# Learning a Protein Interface by Substitution: Minibinders for 7-Methyl-GTP Pyrophosphatase

The target is 7-methyl-GTP pyrophosphatase from bacteria, and the binder is an 81-residue minibinder.

Target sequence: MPELILASTSPYRRQLLKGLGIEFQCVAPDVDEAAYQAEEIAPQQLAETLAFAKADAVAKQYPEAIIIGGDQLVSLDGEILGKPGNRENAIAQLTRMQGRTHELITEVCLLNPSGKPHRIADITCLSMREMLAEEISRYVDYEQPFDCAGSYKIESAGISLFEKIETEDFTAITGLPLMKLSKELISLGINIPNH

Starting binder, the first baseline: SRRAALIKLLEQIEEGSDDEVYEHVAFALLQARSDGDYRNILRFLERQIGEDLAEDDDPDDEEYERLLGRLRARVEERLRR

Structure prediction before any mutation:
């Protein structure tokens, strides 16, 4: 069986993939993501391009391995929302997002050295409830989501911000669309779980 | 109405209010880039002050857009001080 490699340093993606009961290695992709964001490119296309770039960078080091690369972006009406970095920006992001629906775009590239690359995508639509100013401040001061794109953590108190979440695969929200990913891995001969 | 809410907002920002509502509006306006952002920020403000939203009231004239531009400019000027 070819070696399976996750081209990511995300502990969330590692834990998701580990939960499938399979063996794999994690390797950090050496990709300058900022260089890609300087282009005028639609958010989903950017995420797809970055997912491939990450997988490709690792594939160059491990040419006989199956490589999983991924990228995830928060998009509000076509604008990519990054990490706020501080309280002022987190409040600003949430004030702009409340009462609106934004997209969480998850793209995965599965590279197989003996076959064509395979693209896996999920778009989750998240509808944030209308909020009072003090609700936003209270959440930000509690969660301190300064390293979280969109200024929320769904896995913690951030779930309380939403009135509706629409997805085909809830694991995509955490970082990997495991339903489609496991189907593709099985088609490559990987038993899931392996034992 | 929306015009009344905008006038109140401009007056509060001019006076340098520390009110949490105006702080949130100020921070959001510094990030705002699209008409959708501005409309949402104004709807957010209207909800905080209890003003009823006008039915099907999309900004559709240059006066409304000018008022939004003035709001953004005044917030940016205030925060630079």
């Amino acid at each position: 069986m070819p070696e399976l490699i996750l081209a990511s340093t995300s502990p969330y993606r590692r834990q998701l993939l580990k939960g499938l009961g399979i063996e794999f290695q994690c390797v950090a992709p050496d990709v300058d993501e900022a260089a890609y964001q300087a282009e005028e490119i639609a958010p989903q296309q950017l995420a797809e391009t970055l997912a491939f770039a990450k997988a490709d960078a690792v594939a160059k080091q491990y040419p006989e391995a199956i490589i999983i690369g991924g990228d995830q972006l928060v998009s509000l009406d076509g604008e990519i929302l990054g990490k706020p970095g501080n309280r002022e920006n987190a409040i600003a992001q949430l004030t702009r997002m409340q009462g609106r629906t934004h997209e969480l775009i998850t793209e995965v590239c599965l590279l197989n050295p003996s076959g064509k690359p395979h693209r896996i995508a999920d778009i989750t639509c998240l509808s944030m409830r209308e909020m009072l100013a003090e609700e936003i401040s209270r959440y930000v001061d509690y969660e301190q989501p300064f390293d979280c794109a969109g200024s929320y953590k769904i896995e913690s108190a951030g779930i309380s911000l939403f009135e509706k979440i629409e997805t085909e695969d809830f694991t995509a929200i955490t970082g990997l669309p495991l339903m489609k990913l496991s189907k593709e891995l099985i088609s490559l001969g990987i038993n899931i779980p392996n034992h | 109405s929306r015009r009344a809410a905008l006038i109140k907002l401009l007056e509060q920002i001019e006076e340098g209010s520390d009110d949490e509502v105006y702080e949130h509006v100020a921070f959001a306006l510094l990030q705002a880039r699209s008409d959708g952002d501005y409309r949402n920020i104004l709807r957010f403000l209207e909800r905080q002050i209890g003003e009823d939203l006008a039915e099907d009231d999309d900004p559709d004239d240059e006066e409304y857009e000018r008022l939004l531009g003035r709001l953004r400019a005044r917030v940016e000027e205030r925060l630079r001080r």

Everything said here about structure and binding, outcomes included, comes from computational prediction and not from measurement.

## L to N at position 30, D to E at position 37

Problem: Two substitutions enter the baseline together. In helix 2 of the binder, L30 becomes the polar N. In helix 3, D37 becomes E, which keeps the negative charge but is longer. How does the mutant compare with the baseline?

Solution: Predicted affinity decreases sharply, and the baseline stays. D37 forms salt bridges with the target's R96 and R100, while sitting close to the like-charged E79 of the target. L30 only grazes the target's E88. The model finds no reliable placement for the mutant, so its new contacts can't be read. The longer acid may fit less well between those charges, but the two substitutions are not separated.

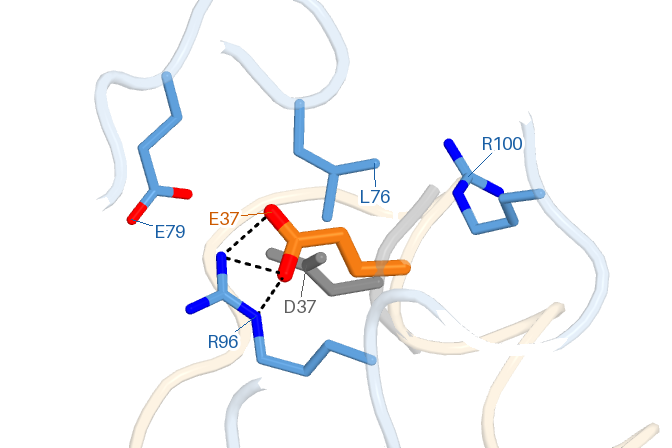
Close-up of D to E at position 37, with the old side chain in gray, the new one in orange and the target's L76, E79, R96 and R100 in blue. Here and below, any dashes link polar atoms that lie close in one sampled model; the text goes by what most predictions agree on, which may be fewer bonds.

## R to P at position 33, Q to E at position 48

Problem: R33 lies in the loop after helix 2 and becomes P, which is rigid and uncharged. Q48, in helix 3, becomes E, similar in size but negatively charged. Does the baseline tolerate the pair?

Solution: It does not: predicted affinity decreases by a large margin, and the baseline is kept. The side chain of Q48 hydrogen-bonds to the backbone of the target's M131 and A133 and rests against L132. R33 has only slight contact with the target's E79. No dependable pose emerges for the mutant. Swapping a neutral amide for a charged acid probably disturbs the hydrogen bonding at 48, though P33 could share the blame.

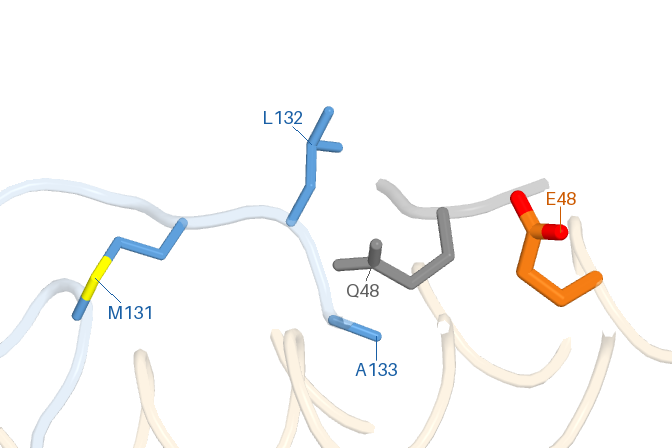
Close-up of Q to E at position 48, with the mutant laid onto the earlier design's pose and the target's M131, L132 and A133 drawn.

## I to V at position 49

Problem: I49 is in helix 3 of the binder, next to Q48. V is also nonpolar and branched, but one carbon smaller. What does this trim do?

Solution: Predicted affinity is essentially unchanged, so the substitution is not carried forward. Neither I49 nor V49 has a steady contact with the target. A small change between two similar nonpolar side chains, away from the partner, plausibly matters little.

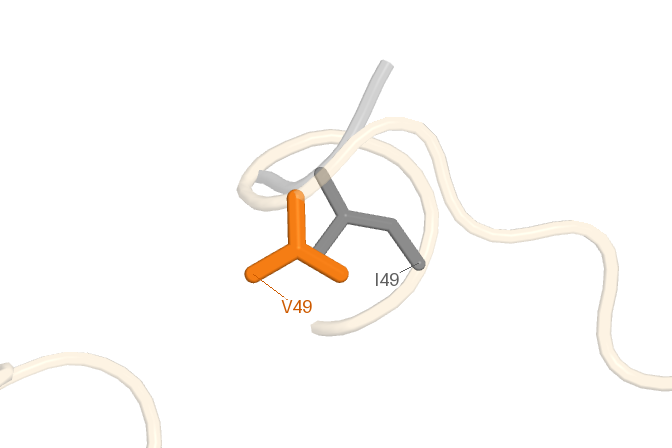
Close-up of I to V at position 49, where no target residue is close enough to be drawn.

## F to I at position 27, F to L at position 44

Problem: Two aromatic side chains become aliphatic: F27 in helix 2 turns into I, and F44 in helix 3 turns into L. Both positions stay nonpolar. Is that enough?

Solution: Apparently not, as predicted affinity decreases greatly and the baseline remains in place. F27 packs against the target's E88, I91 and A92, and F44 against its T95, Q98, A133 and I136. With both rings gone, the binder is no longer placed with confidence. The likely reason is lost size and aromatic surface, but this mutant cannot say which ring matters more.

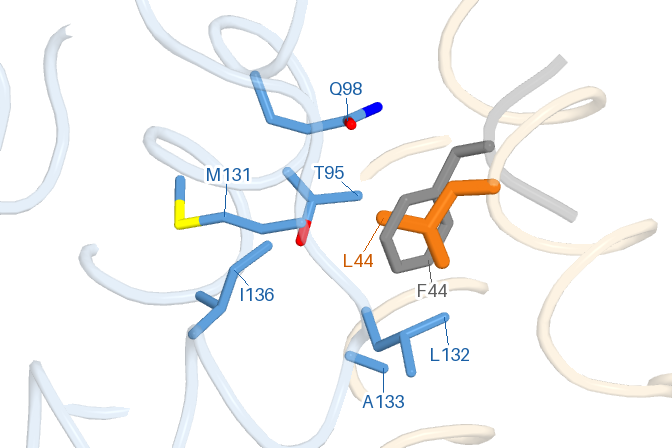
Close-up of F to L at position 44, with the target's T95, Q98, M131, L132, A133 and I136 drawn.

## A to P at position 28, R to I at position 47

Problem: In helix 2, the small A28 becomes P. In helix 3, the positively charged R47 becomes the nonpolar I. What follows from changing both?

Solution: Predicted affinity decreases, again by a lot, and the mutant is set aside. A28 packs on the target's T95. R47 hydrogen-bonds to the target's Q98 and forms a salt bridge with its E130, neither of which I can do. The mutant has no trustworthy pose. Proline inside a helix also tends to disrupt it, so either substitution could be responsible.

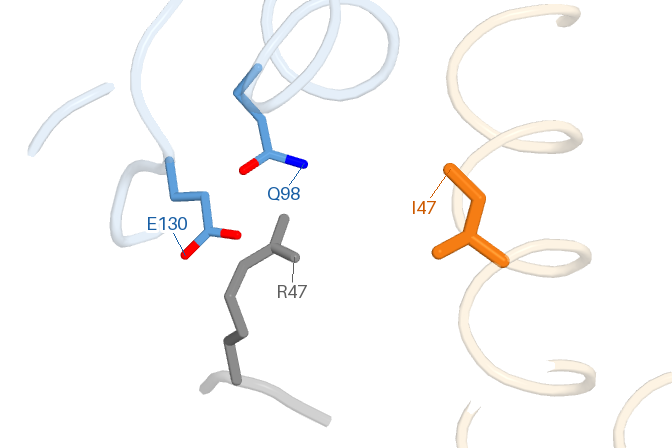
Close-up of R to I at position 47, with the mutant laid onto the earlier design's pose and the target's Q98 and E130 drawn.

## Q to R at position 12, L to R at position 79

Problem: Two arginines are introduced, one replacing Q12 in helix 1 and the other replacing L79 in helix 4. Both add positive charge. Where does that leave the binder?

Solution: Predicted affinity increases, and this mutant becomes the new baseline. L79 has no steady target contact, whereas R79 forms a salt bridge with the target's E88. R12, like Q12 before it, touches nothing on the target, and E20 of the binder gives up its packing on the target's E134. The new charge pairing at 79 is a reasonable explanation, although the two substitutions were made together.

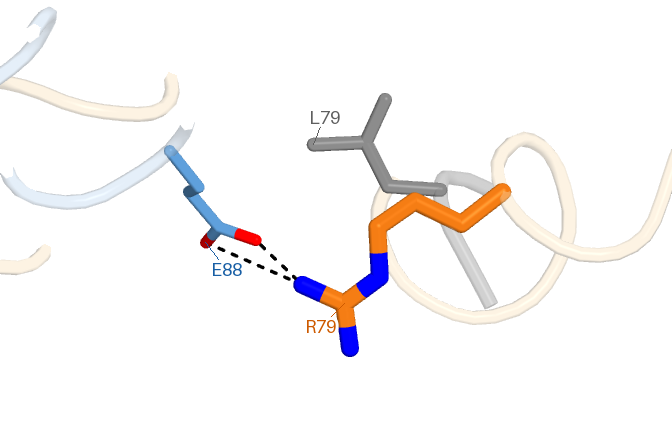
Close-up of L to R at position 79, with the old binder laid onto the new pose and the target's E88 drawn.

## L to R at position 42, E to D at position 65

Problem: From the new baseline, L42 in helix 3 becomes the charged R, and E65 in helix 4 becomes D, a shorter acid. How does predicted binding respond?

Solution: Predicted affinity increases, so both substitutions are carried forward. Neither position has a steady contact with the target before or after. The contacts therefore don't explain the gain, and the pair leaves its source open.

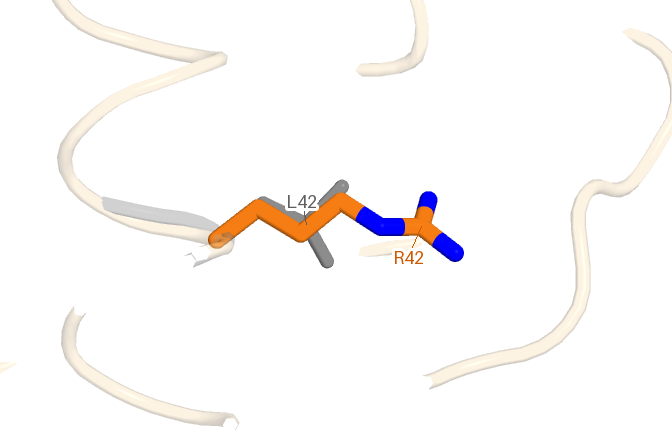
Close-up of L to R at position 42, where no target residue is close enough to be drawn.

## H to Y at position 24, F to H at position 44

Problem: Both substitutions exchange one ring for another. H24 in helix 2 becomes the larger Y, while F44 in helix 3 becomes the smaller, more polar H. Is any ring good enough?

Solution: Predicted affinity decreases severely, and the baseline holds. H24 packs on the target's I91, A133 and I136, and its side chain hydrogen-bonds to S137 and to the backbone of A133. F44 packs on the target's T95, Q98, L132, A133 and I136. The mutant's placement is too uncertain to interpret. A bulkier ring at 24 and a more polar one at 44 may both suit their surroundings poorly.

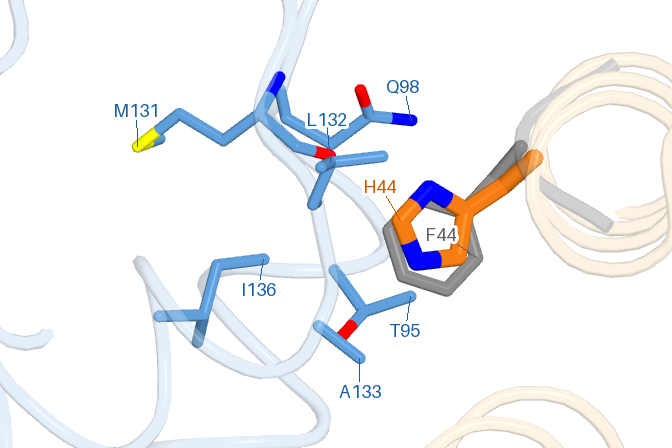
Close-up of F to H at position 44, with the target's T95, Q98, M131, L132, A133 and I136 drawn.

## E to Y at position 20, Q to N at position 31

Problem: Both residues are in helix 2. E20 loses its charge and gains a ring as Y, and Q31 keeps its amide as N but is shorter. Can the interface absorb this?

Solution: Predicted affinity decreases steeply, leaving the baseline as it was. E20 packs on the target's A133 and E134 and hydrogen-bonds to S137; Y20 keeps only packing on S137. Q31 hydrogen-bonds to the target's R96 and to the backbone of N89, and packs on A92 and R96; N31 keeps only the packing on A92. The shorter amide probably falls short of its partners, but Y20 contributes losses of its own.

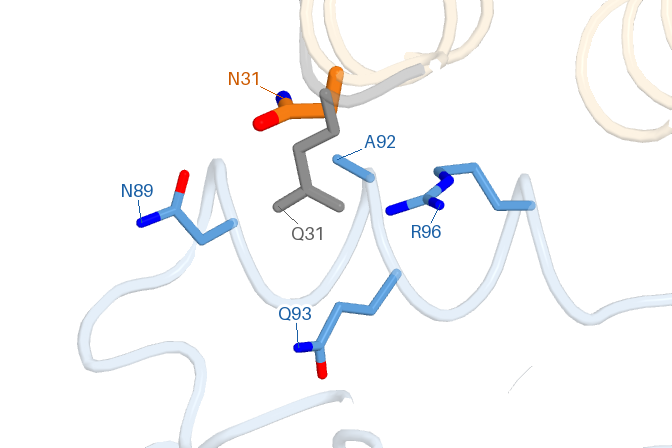
Close-up of Q to N at position 31, with the target's N89, A92, Q93 and R96 drawn.

## H to F at position 24, A to L at position 28, R to K at position 47

Problem: In helix 2, H24 becomes the nonpolar F and A28 becomes the larger L. In helix 3, R47 becomes K, which is still positive. Do more greasy surface and a conserved charge pay off?

Solution: Predicted affinity decreases heavily, and nothing is carried forward. The baseline relies on H24 for hydrogen bonds to the target's S137 and the backbone of A133, on A28 for packing against T95, and on R47 for its link to Q98 and E130. No confident arrangement replaces these. F cannot make the hydrogen bonds of H, and L may crowd a spot filled by A, but three substitutions at once cannot be ranked.

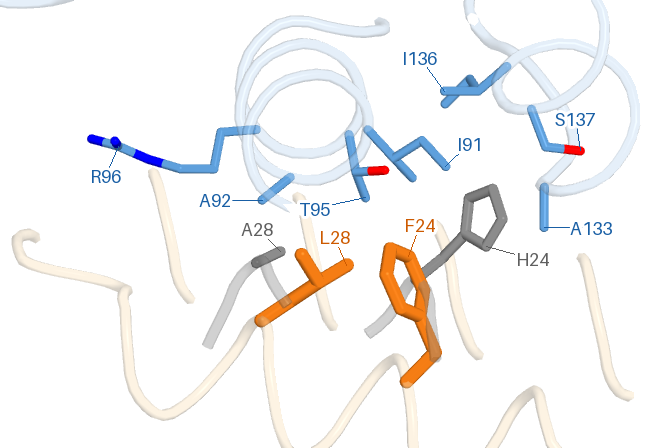
Close-up of H to F at position 24 and A to L at position 28, with the target's I91, A92, T95, R96, A133, I136 and S137 drawn.

## A to Y at position 28, R to K at position 33

Problem: A28 in helix 2 becomes Y, a far larger side chain, and R33 in the following loop becomes K, which preserves its positive charge. What is the effect?

Solution: A large loss: predicted affinity decreases and the baseline survives. A28 packs on the target's T95, and R33 now packs on E79 of the target and forms a salt bridge with it. The mutant yields no pose worth trusting. Excess bulk at 28 is a plausible cause, with the part played by K33 unresolved.

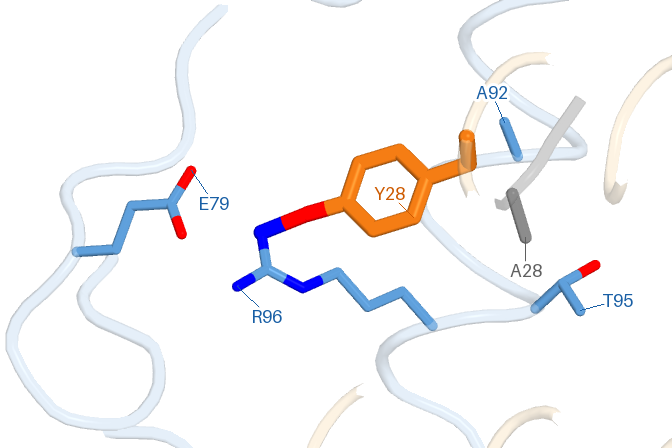
Close-up of A to Y at position 28, with the target's E79, A92, T95 and R96 drawn.

## I to Y at position 41, F to Q at position 44, Q to F at position 48

Problem: Three positions in helix 3 change. I41 becomes the larger, aromatic Y, F44 becomes the polar Q, and Q48 becomes the nonpolar F. Can polar and aromatic residues trade places here?

Solution: Not according to the model, in which predicted affinity decreases dramatically; the baseline stands. I41 has only marginal contact with the target's R96. F44 packs on the target's T95, Q98, L132, A133 and I136, while Q48 packs on L132 and hydrogen-bonds to the backbone of A133. The binder loses its confident placement. Q is a poor substitute for a nonpolar ring, and F cannot replace an amide's hydrogen bonds, so the swap probably hurts at both sites.

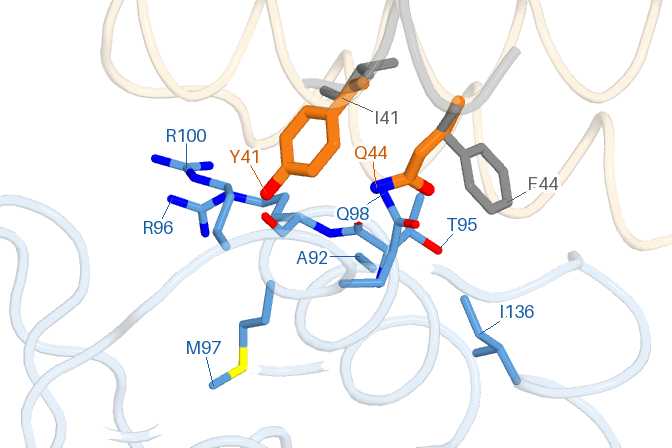
Close-up of F to Q at position 44 and I to Y at position 41, with the mutant laid onto the earlier design's pose and the target's A92, T95, R96, M97, Q98, R100 and I136 drawn.

## S to M at position 17, D to E at position 52, L to Y at position 68

Problem: Two loop residues change, S17 to the nonpolar M and D52 to the longer acid E. In helix 4, L68 becomes the aromatic Y. What do they do together?

Solution: Predicted affinity increases, and all three join the baseline. None of these positions has a steady target contact in either version. Elsewhere, Q31 of the binder gains packing on the target's Q93 and a hydrogen bond to its backbone, and D37 gains packing on R96. An indirect effect is possible, but the contacts do not show how it would arise or which substitution matters.

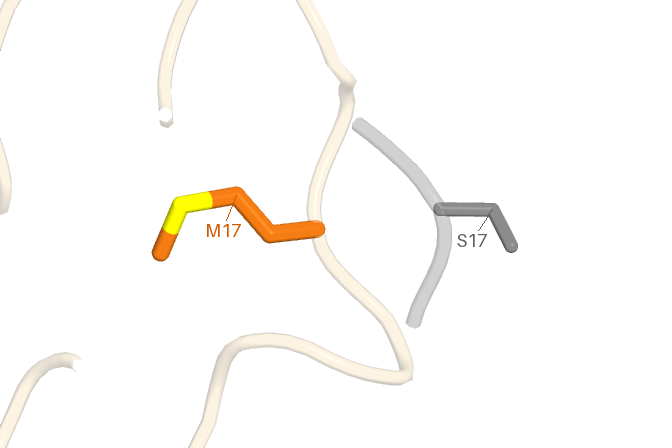
Close-up of S to M at position 17, with the old binder laid onto the new pose and no target residue close enough to be drawn.

## Y to F at position 64

Problem: Y64, in helix 4, becomes F. The ring stays and the hydroxyl goes. Does one polar group count?

Solution: Predicted affinity increases, and F64 enters the baseline. As this is the only substitution, the gain belongs to it. Yet neither Y64 nor F64 steadily touches the target, so the contacts offer no explanation.

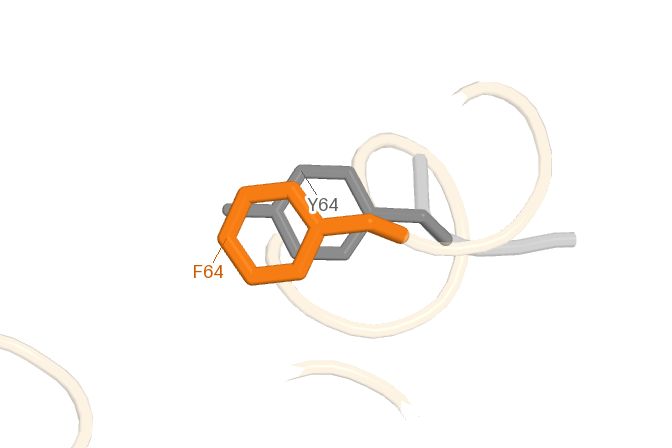
Close-up of Y to F at position 64, where no target residue is close enough to be drawn.

## H to M at position 24, G to D at position 36

Problem: H24 in helix 2 becomes M, flexible and nonpolar. G36, at the start of helix 3, becomes the negatively charged D. How does the mutant fare?

Solution: Predicted affinity decreases markedly, and the baseline is retained. M24 still packs on the target's I91, A133 and I136, but the hydrogen bonds H24 made to S137 and the backbone of A133 are gone. D36 comes close to the target's D77, a like charge. E20 and F27 of the binder also lose some packing. Missing hydrogen bonds and charge repulsion are both credible causes, and they cannot be told apart.

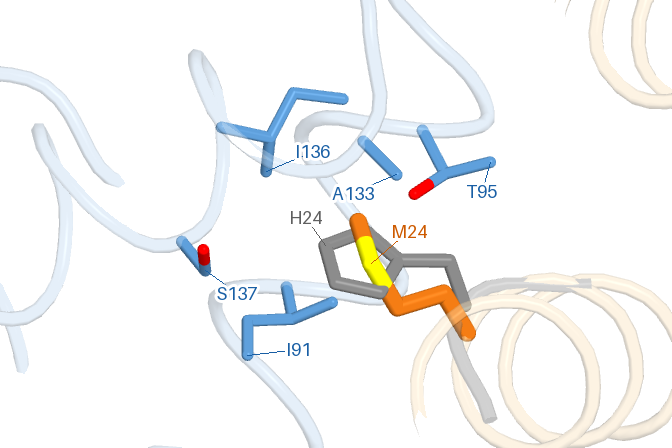
Close-up of H to M at position 24, with the target's I91, T95, A133, I136 and S137 drawn.

## Q to N at position 48, I to G at position 49

Problem: Neighbors in helix 3 both shrink: Q48 becomes N, keeping its amide, and I49 becomes G, losing its side chain. What is the cost, if any?

Solution: Predicted affinity decreases, a plain loss rather than a drastic one, and the baseline stays. N48 keeps its packing on the target's L132 and its hydrogen bond to the backbone of A133, but not the one to the backbone of M131. Q31 also stops packing on the target's Q93. The shorter amide may reach fewer partners. G49, like I49, has no steady target contact, though glycine can loosen a helix.

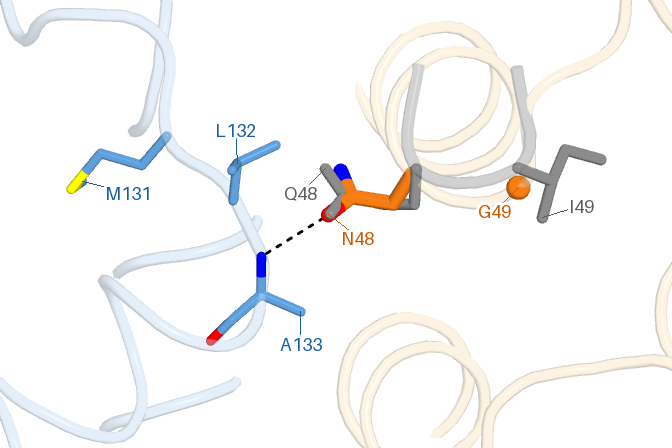
Close-up of Q to N at position 48 and I to G at position 49, with the target's M131, L132 and A133 drawn.

## R to L at position 47

Problem: R47, in helix 3, becomes L with nothing else altered. A charged side chain gives way to a nonpolar one. What happens?

Solution: Predicted affinity decreases drastically, and the baseline is unchanged. R47 hydrogen-bonds to the target's Q98 and the backbone of M131, and pairs its charge with E130. L47 merely skims E130, M131 and L132. Here the loss can be assigned to position 47, most likely because leucine has neither charge nor hydrogen-bonding ability.

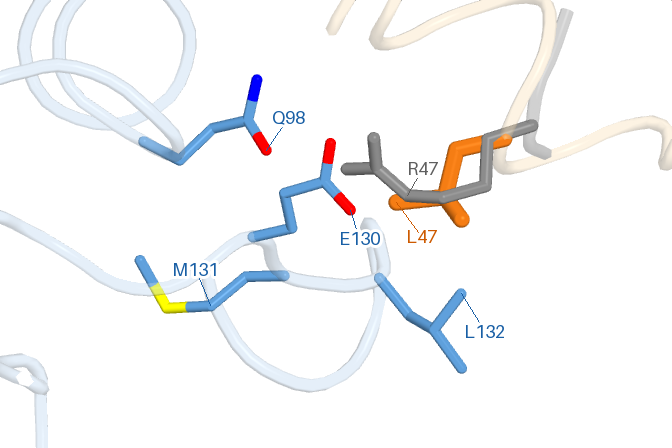
Close-up of R to L at position 47, with the target's Q98, E130, M131 and L132 drawn.

## Q to N at position 48

Problem: Q48 becomes N again, this time with I49 left alone. Does the shorter amide matter by itself?

Solution: Yes, predicted affinity decreases, and the baseline is kept. N48 again loses the hydrogen bond to the backbone of the target's M131 while keeping its contacts with L132 and A133. R47 gains packing on L132, and Q31 loses its packing on Q93. The substitution at 48 is therefore enough to cause a loss without G49, probably through its shorter reach.

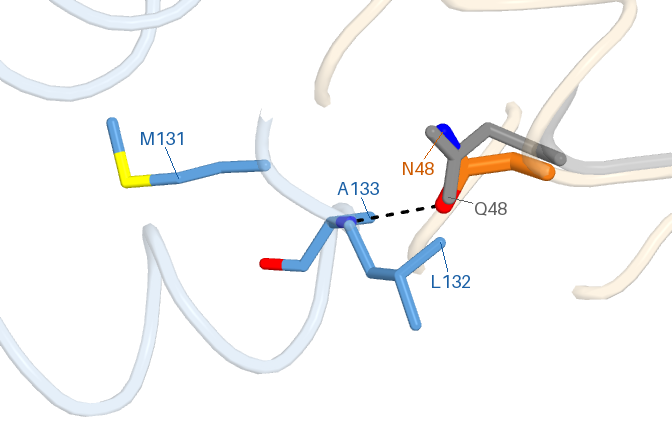
Close-up of Q to N at position 48, with the target's M131, L132 and A133 drawn.

## The best design

The best design is the baseline that took in F64. Its predicted affinity is far higher than the starting binder's, and it carries eight substitutions: R12, M17, R42, E52, F64, D65, Y68 and R79.

Final binder: SRRAALIKLLERIEEGMDDEVYEHVAFALLQARSDGDYRNIRRFLERQIGEELAEDDDPDDEEFDRLYGRLRARVEERRRR

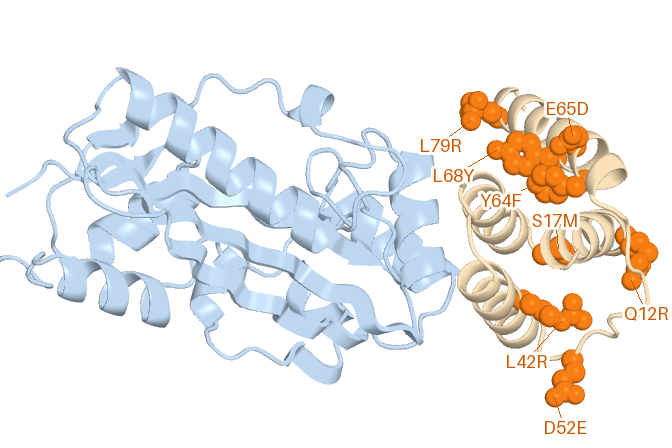
The whole final complex, with the target in pale blue, the binder in pale orange and the side chains that differ from the start as orange spheres.

## What this target wants from a binder

The predictions favor a binder that sets helices 2 and 3 against the target's 88–100 stretch and its 130–137 segment. The clearest lessons come from single substitutions. Position 47 needs arginine's charge and hydrogen bonds near the target's Q98, E130 and M131; leucine there is very costly. Position 48 needs glutamine, since asparagine alone loses ground, and E and F also appear in mutants that do far worse.

Other lessons are less certain because edits came together. Position 44 appears to want phenylalanine: L, H and Q all occur in sharply weaker mutants. Position 24 seems to want histidine, which both packs and hydrogen-bonds, as Y, F and M all accompany large losses. Position 28 looks best as a small alanine, given the outcomes with P, L and Y. Keeping F27, E20 and Q31 is also prudent, as is keeping D37 near the target's R96 and R100. At the edge, an arginine at 79 can pair with the target's E88, and added negative charge near its D77 is best avoided.

Finally, the predictions also favor some changes away from the interface, such as F64, whose benefit the contacts do not explain. Such positions are worth exploring, while the contacting residues of helices 2 and 3 are best altered sparingly and one at a time.